# Substitutions in a minibinder against FucR

The starting design is a helical minibinder of 88 residues, modelled against the DNA-binding transcriptional activator FucR from Clostridium. All structures and outcomes here are computed, and none has been measured in an experiment.

Target sequence: MKIDRLLGILNILVNADRITIKELSERFEVSKRTIFRDLDTLNKSGIPIATYSGIGGGVSVVKGYKCKKIFFLRMI

Starting design: MSEREKEKEEVKKLLEKLGYKNAEELAEAFVSFADDLDDFKEMLEDSKSPTTYRVMRDSFVENLLKKVPSISEKEAKEIFEDVAKELQ

Binder F33 in helix 2, M43 in helix 3, and V55 and M56 in helix 4 gather around target F36. Binder E42 and D46 form salt bridges with target R33 and R37, respectively, while binder S49 and T52 hydrogen bond to target D40. Further along, binder D58, L65, K66 and E73 meet the strand and loop running from target T51 to I55.

## Round 1: F33->L

What happens when leucine replaces a phenylalanine in binder helix 2?

Result: Predicted affinity decreases sharply. Binder F33 rests against target F36, whereas the leucine variant cannot be placed reliably on the target. Leucine is hydrophobic too, so the ring's size and flat shape may matter, either at the interface or in supporting the binder's fold. F33 stays.

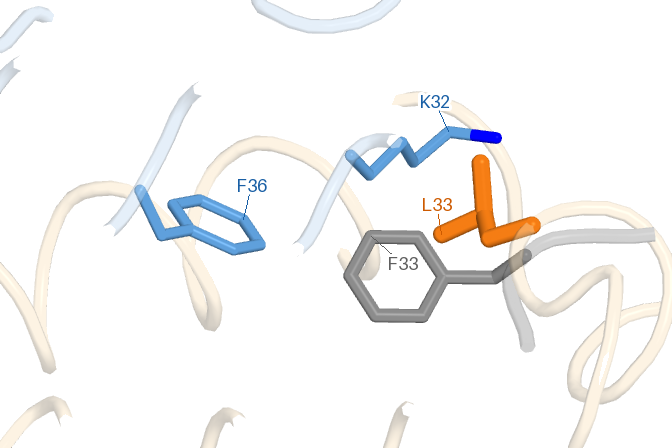
F33->L, laid onto the earlier design's pose near target K32 and F36, with the old side chain gray, the new one orange and target residues blue. Only one of the repeated predictions is pictured each time, with dashes for its possible hydrogen bonds; a bond that most other predictions lack is treated as absent in the text.

## Round 2: E62->I

How does isoleucine compare with glutamate at this position in helix 4?

Result: The prediction is essentially unchanged. Binder E62 only grazes target G54 and I55, while isoleucine settles against target S53 and G57. Binder D58, V61 and E73 add contacts nearby, but binder L65 and K66 leave target I55, and binder F33 leaves target F36. These shifts may cancel out, and E62 is retained.

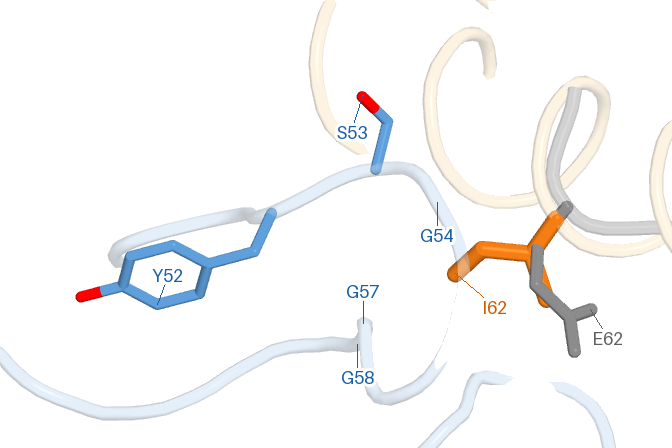
E62->I beside target Y52, S53, G54 and G57.

## Round 3: M43->I

What does exchanging methionine for isoleucine do in helix 3?

Result: The modelled interaction gets weaker. Binder M43 lies against target K32, R33 and F36, and with isoleucine no dependable pose emerges. A shorter side chain that branches near the backbone may be unable to follow this surface as flexible methionine does. M43 remains.

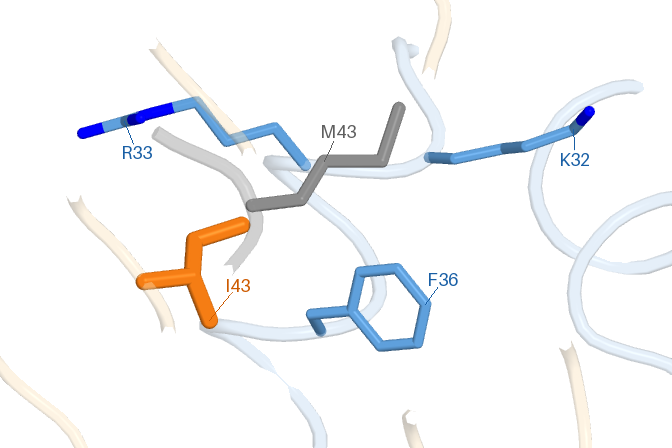
M43->I with target K32, R33 and F36.

## Round 4: K48->S

How does the design fare with serine for lysine in the loop between helices 3 and 4?

Result: This is a predicted gain. Binder K48 makes only glancing contact with target D40, while serine hydrogen bonds to target K44. A small polar residue plausibly fits better here, and it also removes a positive charge near the target's lysine. The S48 design becomes the running best.

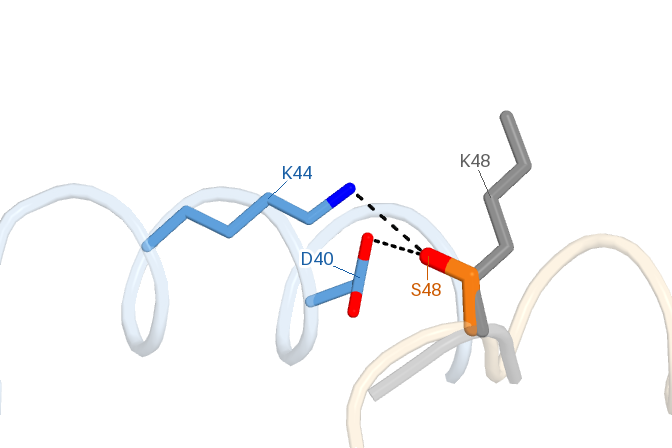
K48->S near target D40 and K44.

## Round 5: D46->A

What follows when an aspartate in helix 3 becomes alanine?

Result: Predicted affinity increases substantially. In the running best, binder D46 forms salt bridges with target R33 and R37. Alanine gives these up and sits against target F36 and R37, while binder D39 takes up a salt bridge with target R33.

Burying a carboxylate means stripping away its water, a cost that salt bridges do not always repay. Alanine may avoid that cost, and it also favors a helix. A46 is carried forward with S48.

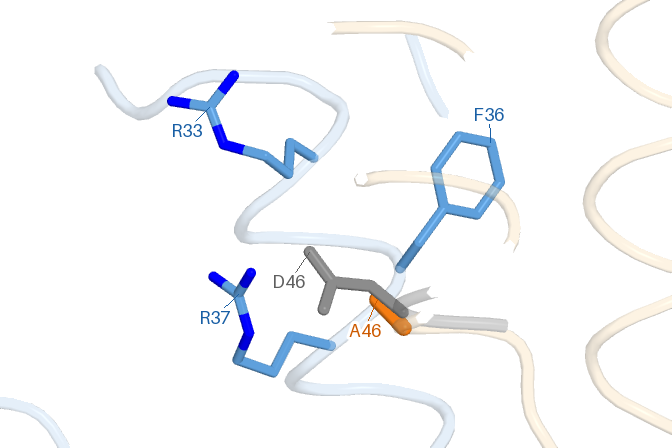
D46->A among target R33, F36 and R37.

## Round 6: R54->M

What is the effect of methionine in place of arginine in helix 4?

Result: The two designs are about level in the prediction. Both binder side chains merely brush target T51, so the charge at this position seems to contribute little to the interface. R54 is kept.

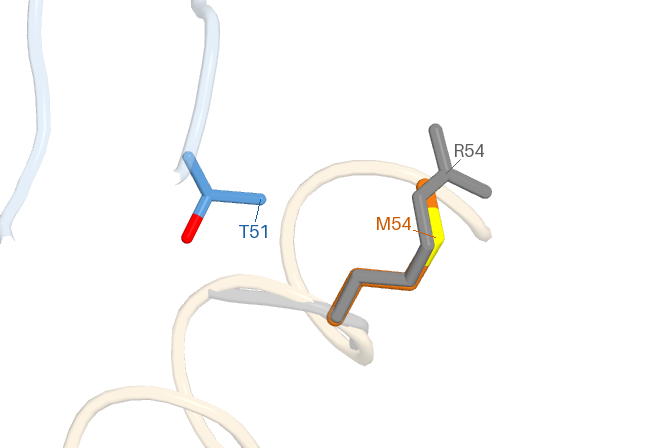
R54->M near target T51.

## Round 7: D58->K

How does the interface respond to reversing a charge in helix 4?

Result: The prediction shows a large loss. Binder D58 hydrogen bonds to target T51 and fits against target Y52 and S53. Lysine only skims target T51, Y52 and G57. Binder V55 also loses target F36, and binder S59 loses target I21 and F36. The short hydrogen bond acceptor may help seat the whole helix, and D58 stays.

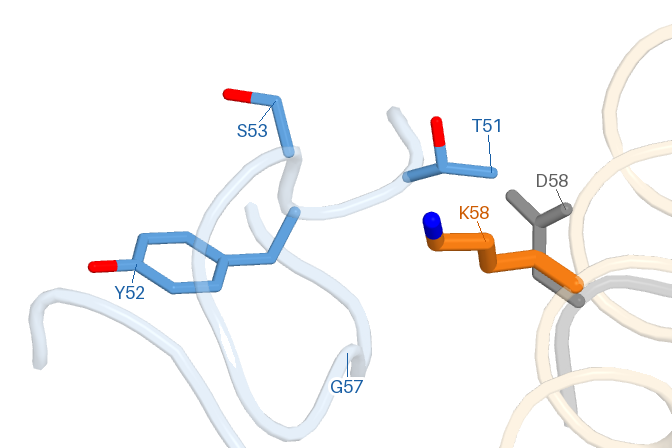
D58->K alongside target T51, Y52, S53 and G57.

## Round 8: S49->T

What does an added methyl group do in the binder's loop before helix 4?

Result: The modelled interaction gets stronger. Like serine, binder T49 makes a backbone hydrogen bond to target D40 and a hydrogen bond to target N43. The new contact is between binder T52 and target N43. Threonine's branch may steady the loop while preserving its hydroxyl. T49 joins A46 and S48 in the running best.

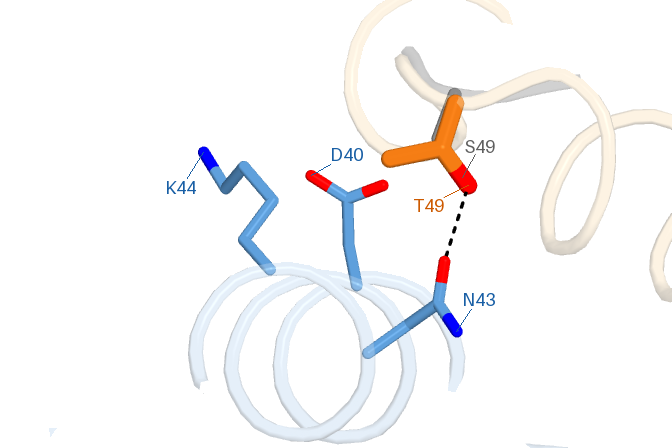
S49->T with target D40, N43 and K44.

## Round 9: M43->K

How does lysine perform in place of the methionine in helix 3?

Result: The substitution is expected to hurt. Lysine lies against target R33 and F36, as methionine does, but binder F33 loses target K32 and binder S59 loses target I21. Although lysine is long and flexible, its positive charge probably sits poorly near target K32 and R33. M43 is retained.

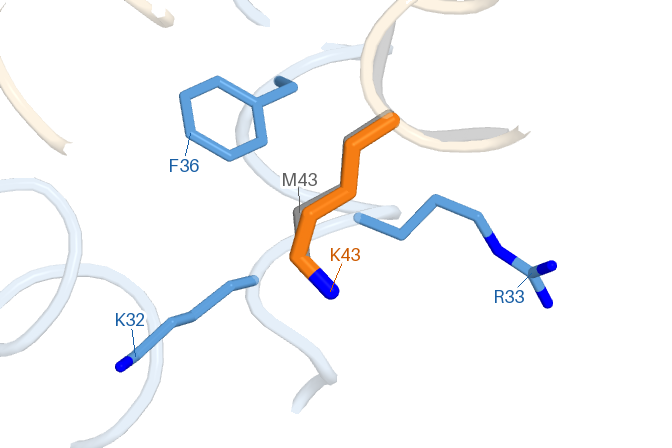
M43->K beside target K32, R33 and F36.

## Round 10: D58->A

What happens when the aspartate in helix 4 is trimmed to alanine?

Result: The variant comes out behind in the prediction. Alanine cannot make the hydrogen bond to target T51 and has only faint contact with target T51 and Y52. Binder E62 gains target I55, but binder V55 loses target T51, and binder E73 loses its hydrogen bond to target S53.

Since neutral alanine also falls short, lysine's larger predicted loss probably reflects the missing aspartate as well as added length or charge. D58 remains.

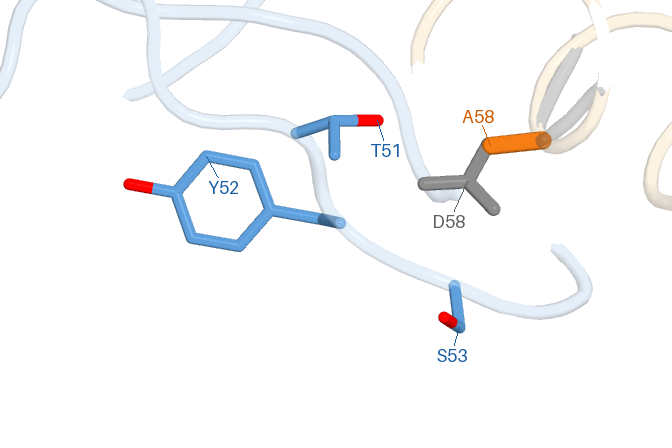
D58->A near target T51, Y52 and S53.

## Round 11: M43->Y

What does an aromatic side chain do at binder position 43?

Result: Predicted affinity decreases steeply. Tyrosine keeps methionine's contacts with target R33 and F36 and also reaches target K32. Binder F33, D58 and E62 add contacts, while binder V55 loses target T51 and binder S59 loses target I21.

The rigid ring may shift helix 4 out of its preferred seat. Taken together, the substitutions at this position suggest a need for an uncharged, unbranched, flexible side chain. M43 stays.

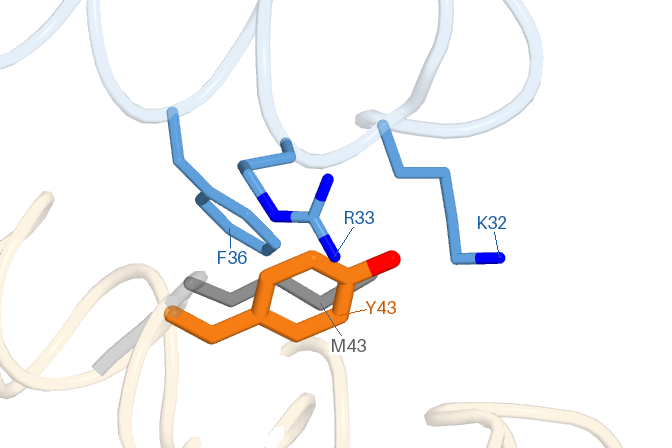
M43->Y with target K32, R33 and F36.

## Round 12: E42->D

Does the length of this acidic side chain in helix 3 matter?

Result: Predicted affinity hardly moves. Aspartate still touches target R33 but lacks glutamate's salt bridge to it, and binder D58 fits less closely against target T51. That salt bridge appears dispensable, perhaps because binder D39 also pairs with target R33. The running best keeps E42.

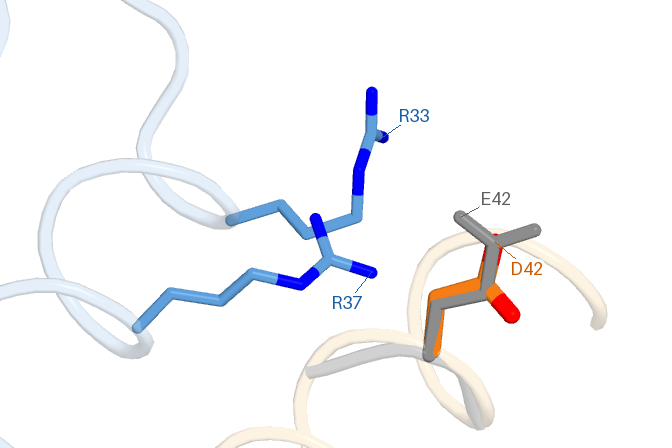
E42->D near target R33 and R37.

## Round 13: V55->L

How does a larger aliphatic residue compare with valine in helix 4?

Result: The modelled interaction gets much weaker. Both side chains contact target I21, F36, T51 and V59. With leucine, however, binder F33 loses target K32, binder T52 loses target N43, and binder D58 loosens against target T51. Valine probably fills this hollow already, so the extra carbon may prop the surfaces apart. V55 is kept.

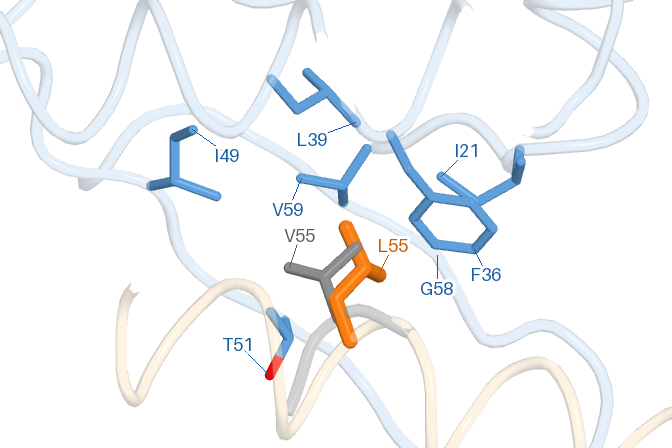
V55->L surrounded by target I21, F36, L39, I49, T51 and V59.

## Round 14: S47->R

What comes of exchanging serine for arginine in the loop after helix 3?

Result: The variant falls far behind in the prediction. Binder S47 is only in light contact with target F36 and D40. The arginine variant makes a backbone hydrogen bond to target K44, and binder D58 loosens against target T51. These contacts do not explain so large a change, though a bulky positive residue may disturb the loop's fit near a basic surface. S47 remains.

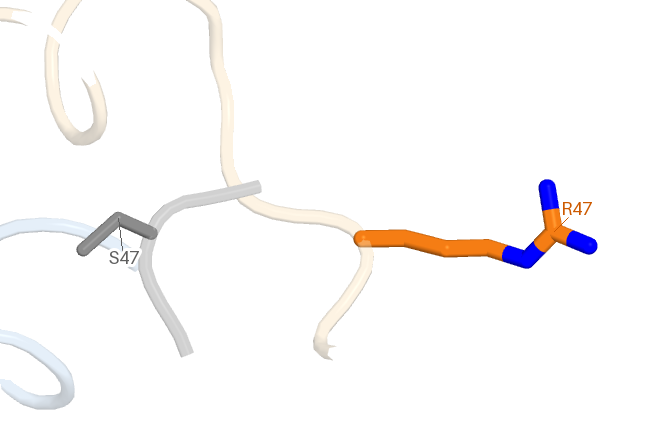
S47->R, with the old binder laid onto the new pose and no target residue close enough to be drawn.

## Round 15: F33->E

How does glutamate fare in place of the phenylalanine in helix 2?

Result: This is a predicted loss. Binder F33 touches target K32 and F36, whereas glutamate forms a salt bridge with target K32 and leaves F36. Binder E62 gains contacts at target I55 and G56, while binder D58 loosens against target T51. The new charge pair apparently cannot make up for the ring, which leucine also fails to replace. F33 stays.

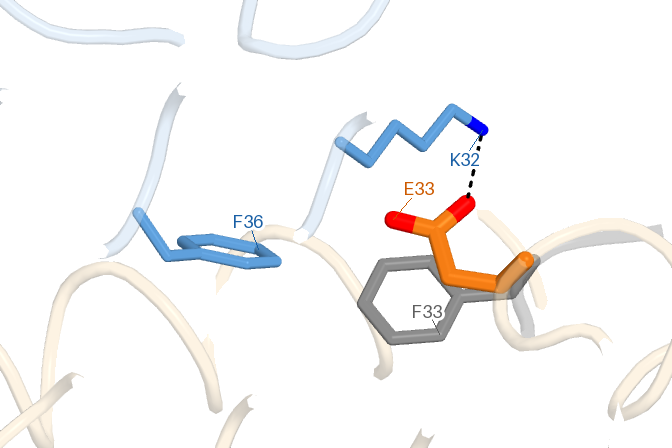
F33->E beside target K32 and F36.

## Round 16: R54->M

What does this substitution do now that the binder carries T49?

Result: There is again no appreciable predicted change. Arginine and methionine both stay at the fringe of target T51, consistent with a peripheral position. Binder D58 fits less closely against target T51, with little apparent cost. R54 is retained.

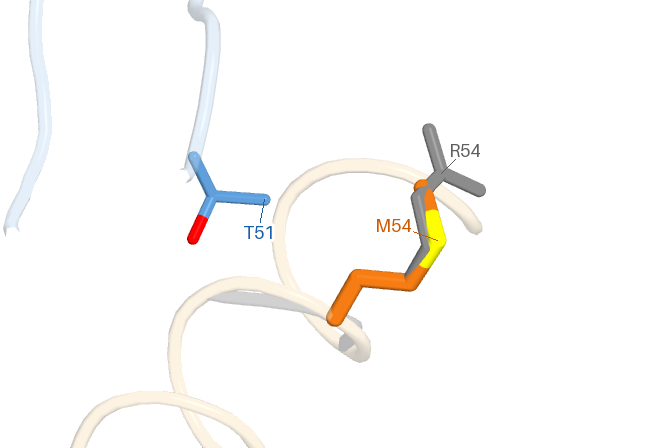
R54->M next to target T51.

## Round 17: E24->D

What is the effect of shortening a glutamate in helix 2?

Result: The modelled interaction is about as strong as before. Neither binder side chain makes a lasting contact with the target, and the charge is conserved, so there is little for the interface to respond to. E24 is kept.

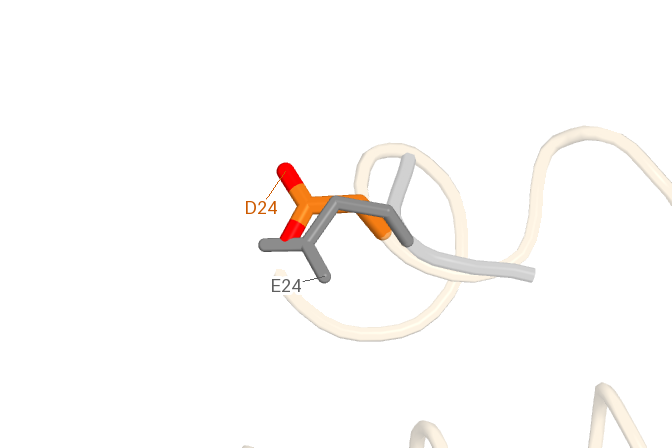
E24->D, with no target residue close enough to be drawn.

## The overall best design

The best design is the one from round 8, carrying D46->A/K48->S/S49->T. It comes out far ahead of the start in the prediction, with a confidently modelled interface. In this model, binder A46 rests against target R37, and binder S48 hydrogen bonds to target D40 rather than K44.

Final design: MSEREKEKEEVKKLLEKLGYKNAEELAEAFVSFADDLDDFKEMLEASSTPTTYRVMRDSFVENLLKKVPSISEKEAKEIFEDVAKELQ

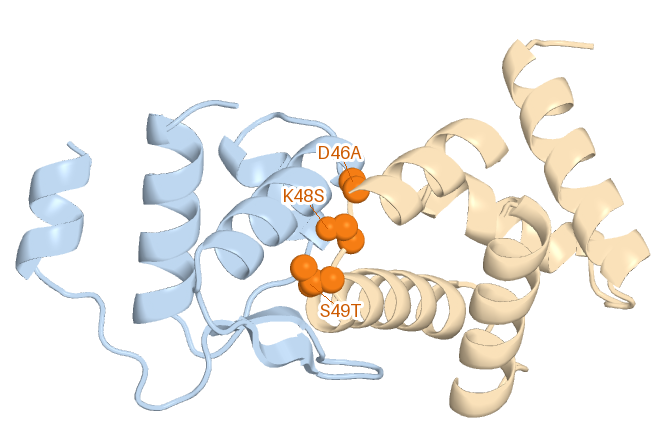
The whole final complex, with the target pale blue, the binder pale orange and the side chains that differ from the start as orange spheres.

## What this target wants from a binder

The predictions favor a closely fitted hydrophobic cluster around target F36: an aromatic ring at binder position 33, flexible methionine at 43, and compact valine at 55, which also reaches target I21 and V59. Binder M56 is part of this cluster but is untested.

Along target R37, D40, N43 and K44, they favor small, uncharged binder residues: alanine at 46, serine at 47 and 48, and threonine at 49. At binder position 58, they favor aspartate, which hydrogen bonds to target T51. Binder positions 24, 42, 54 and 62 tolerate the substitutions tried, without a predicted gain.

The predictions argue against extra bulk at binder positions 43 and 55, branching at 43, removing the ring at 33, and positive charge at 43, 47, 48 or 58. They also caution against adding acids simply because the target is basic: at binder positions 33 and 46, an uncharged residue comes out ahead of one that forms a salt bridge.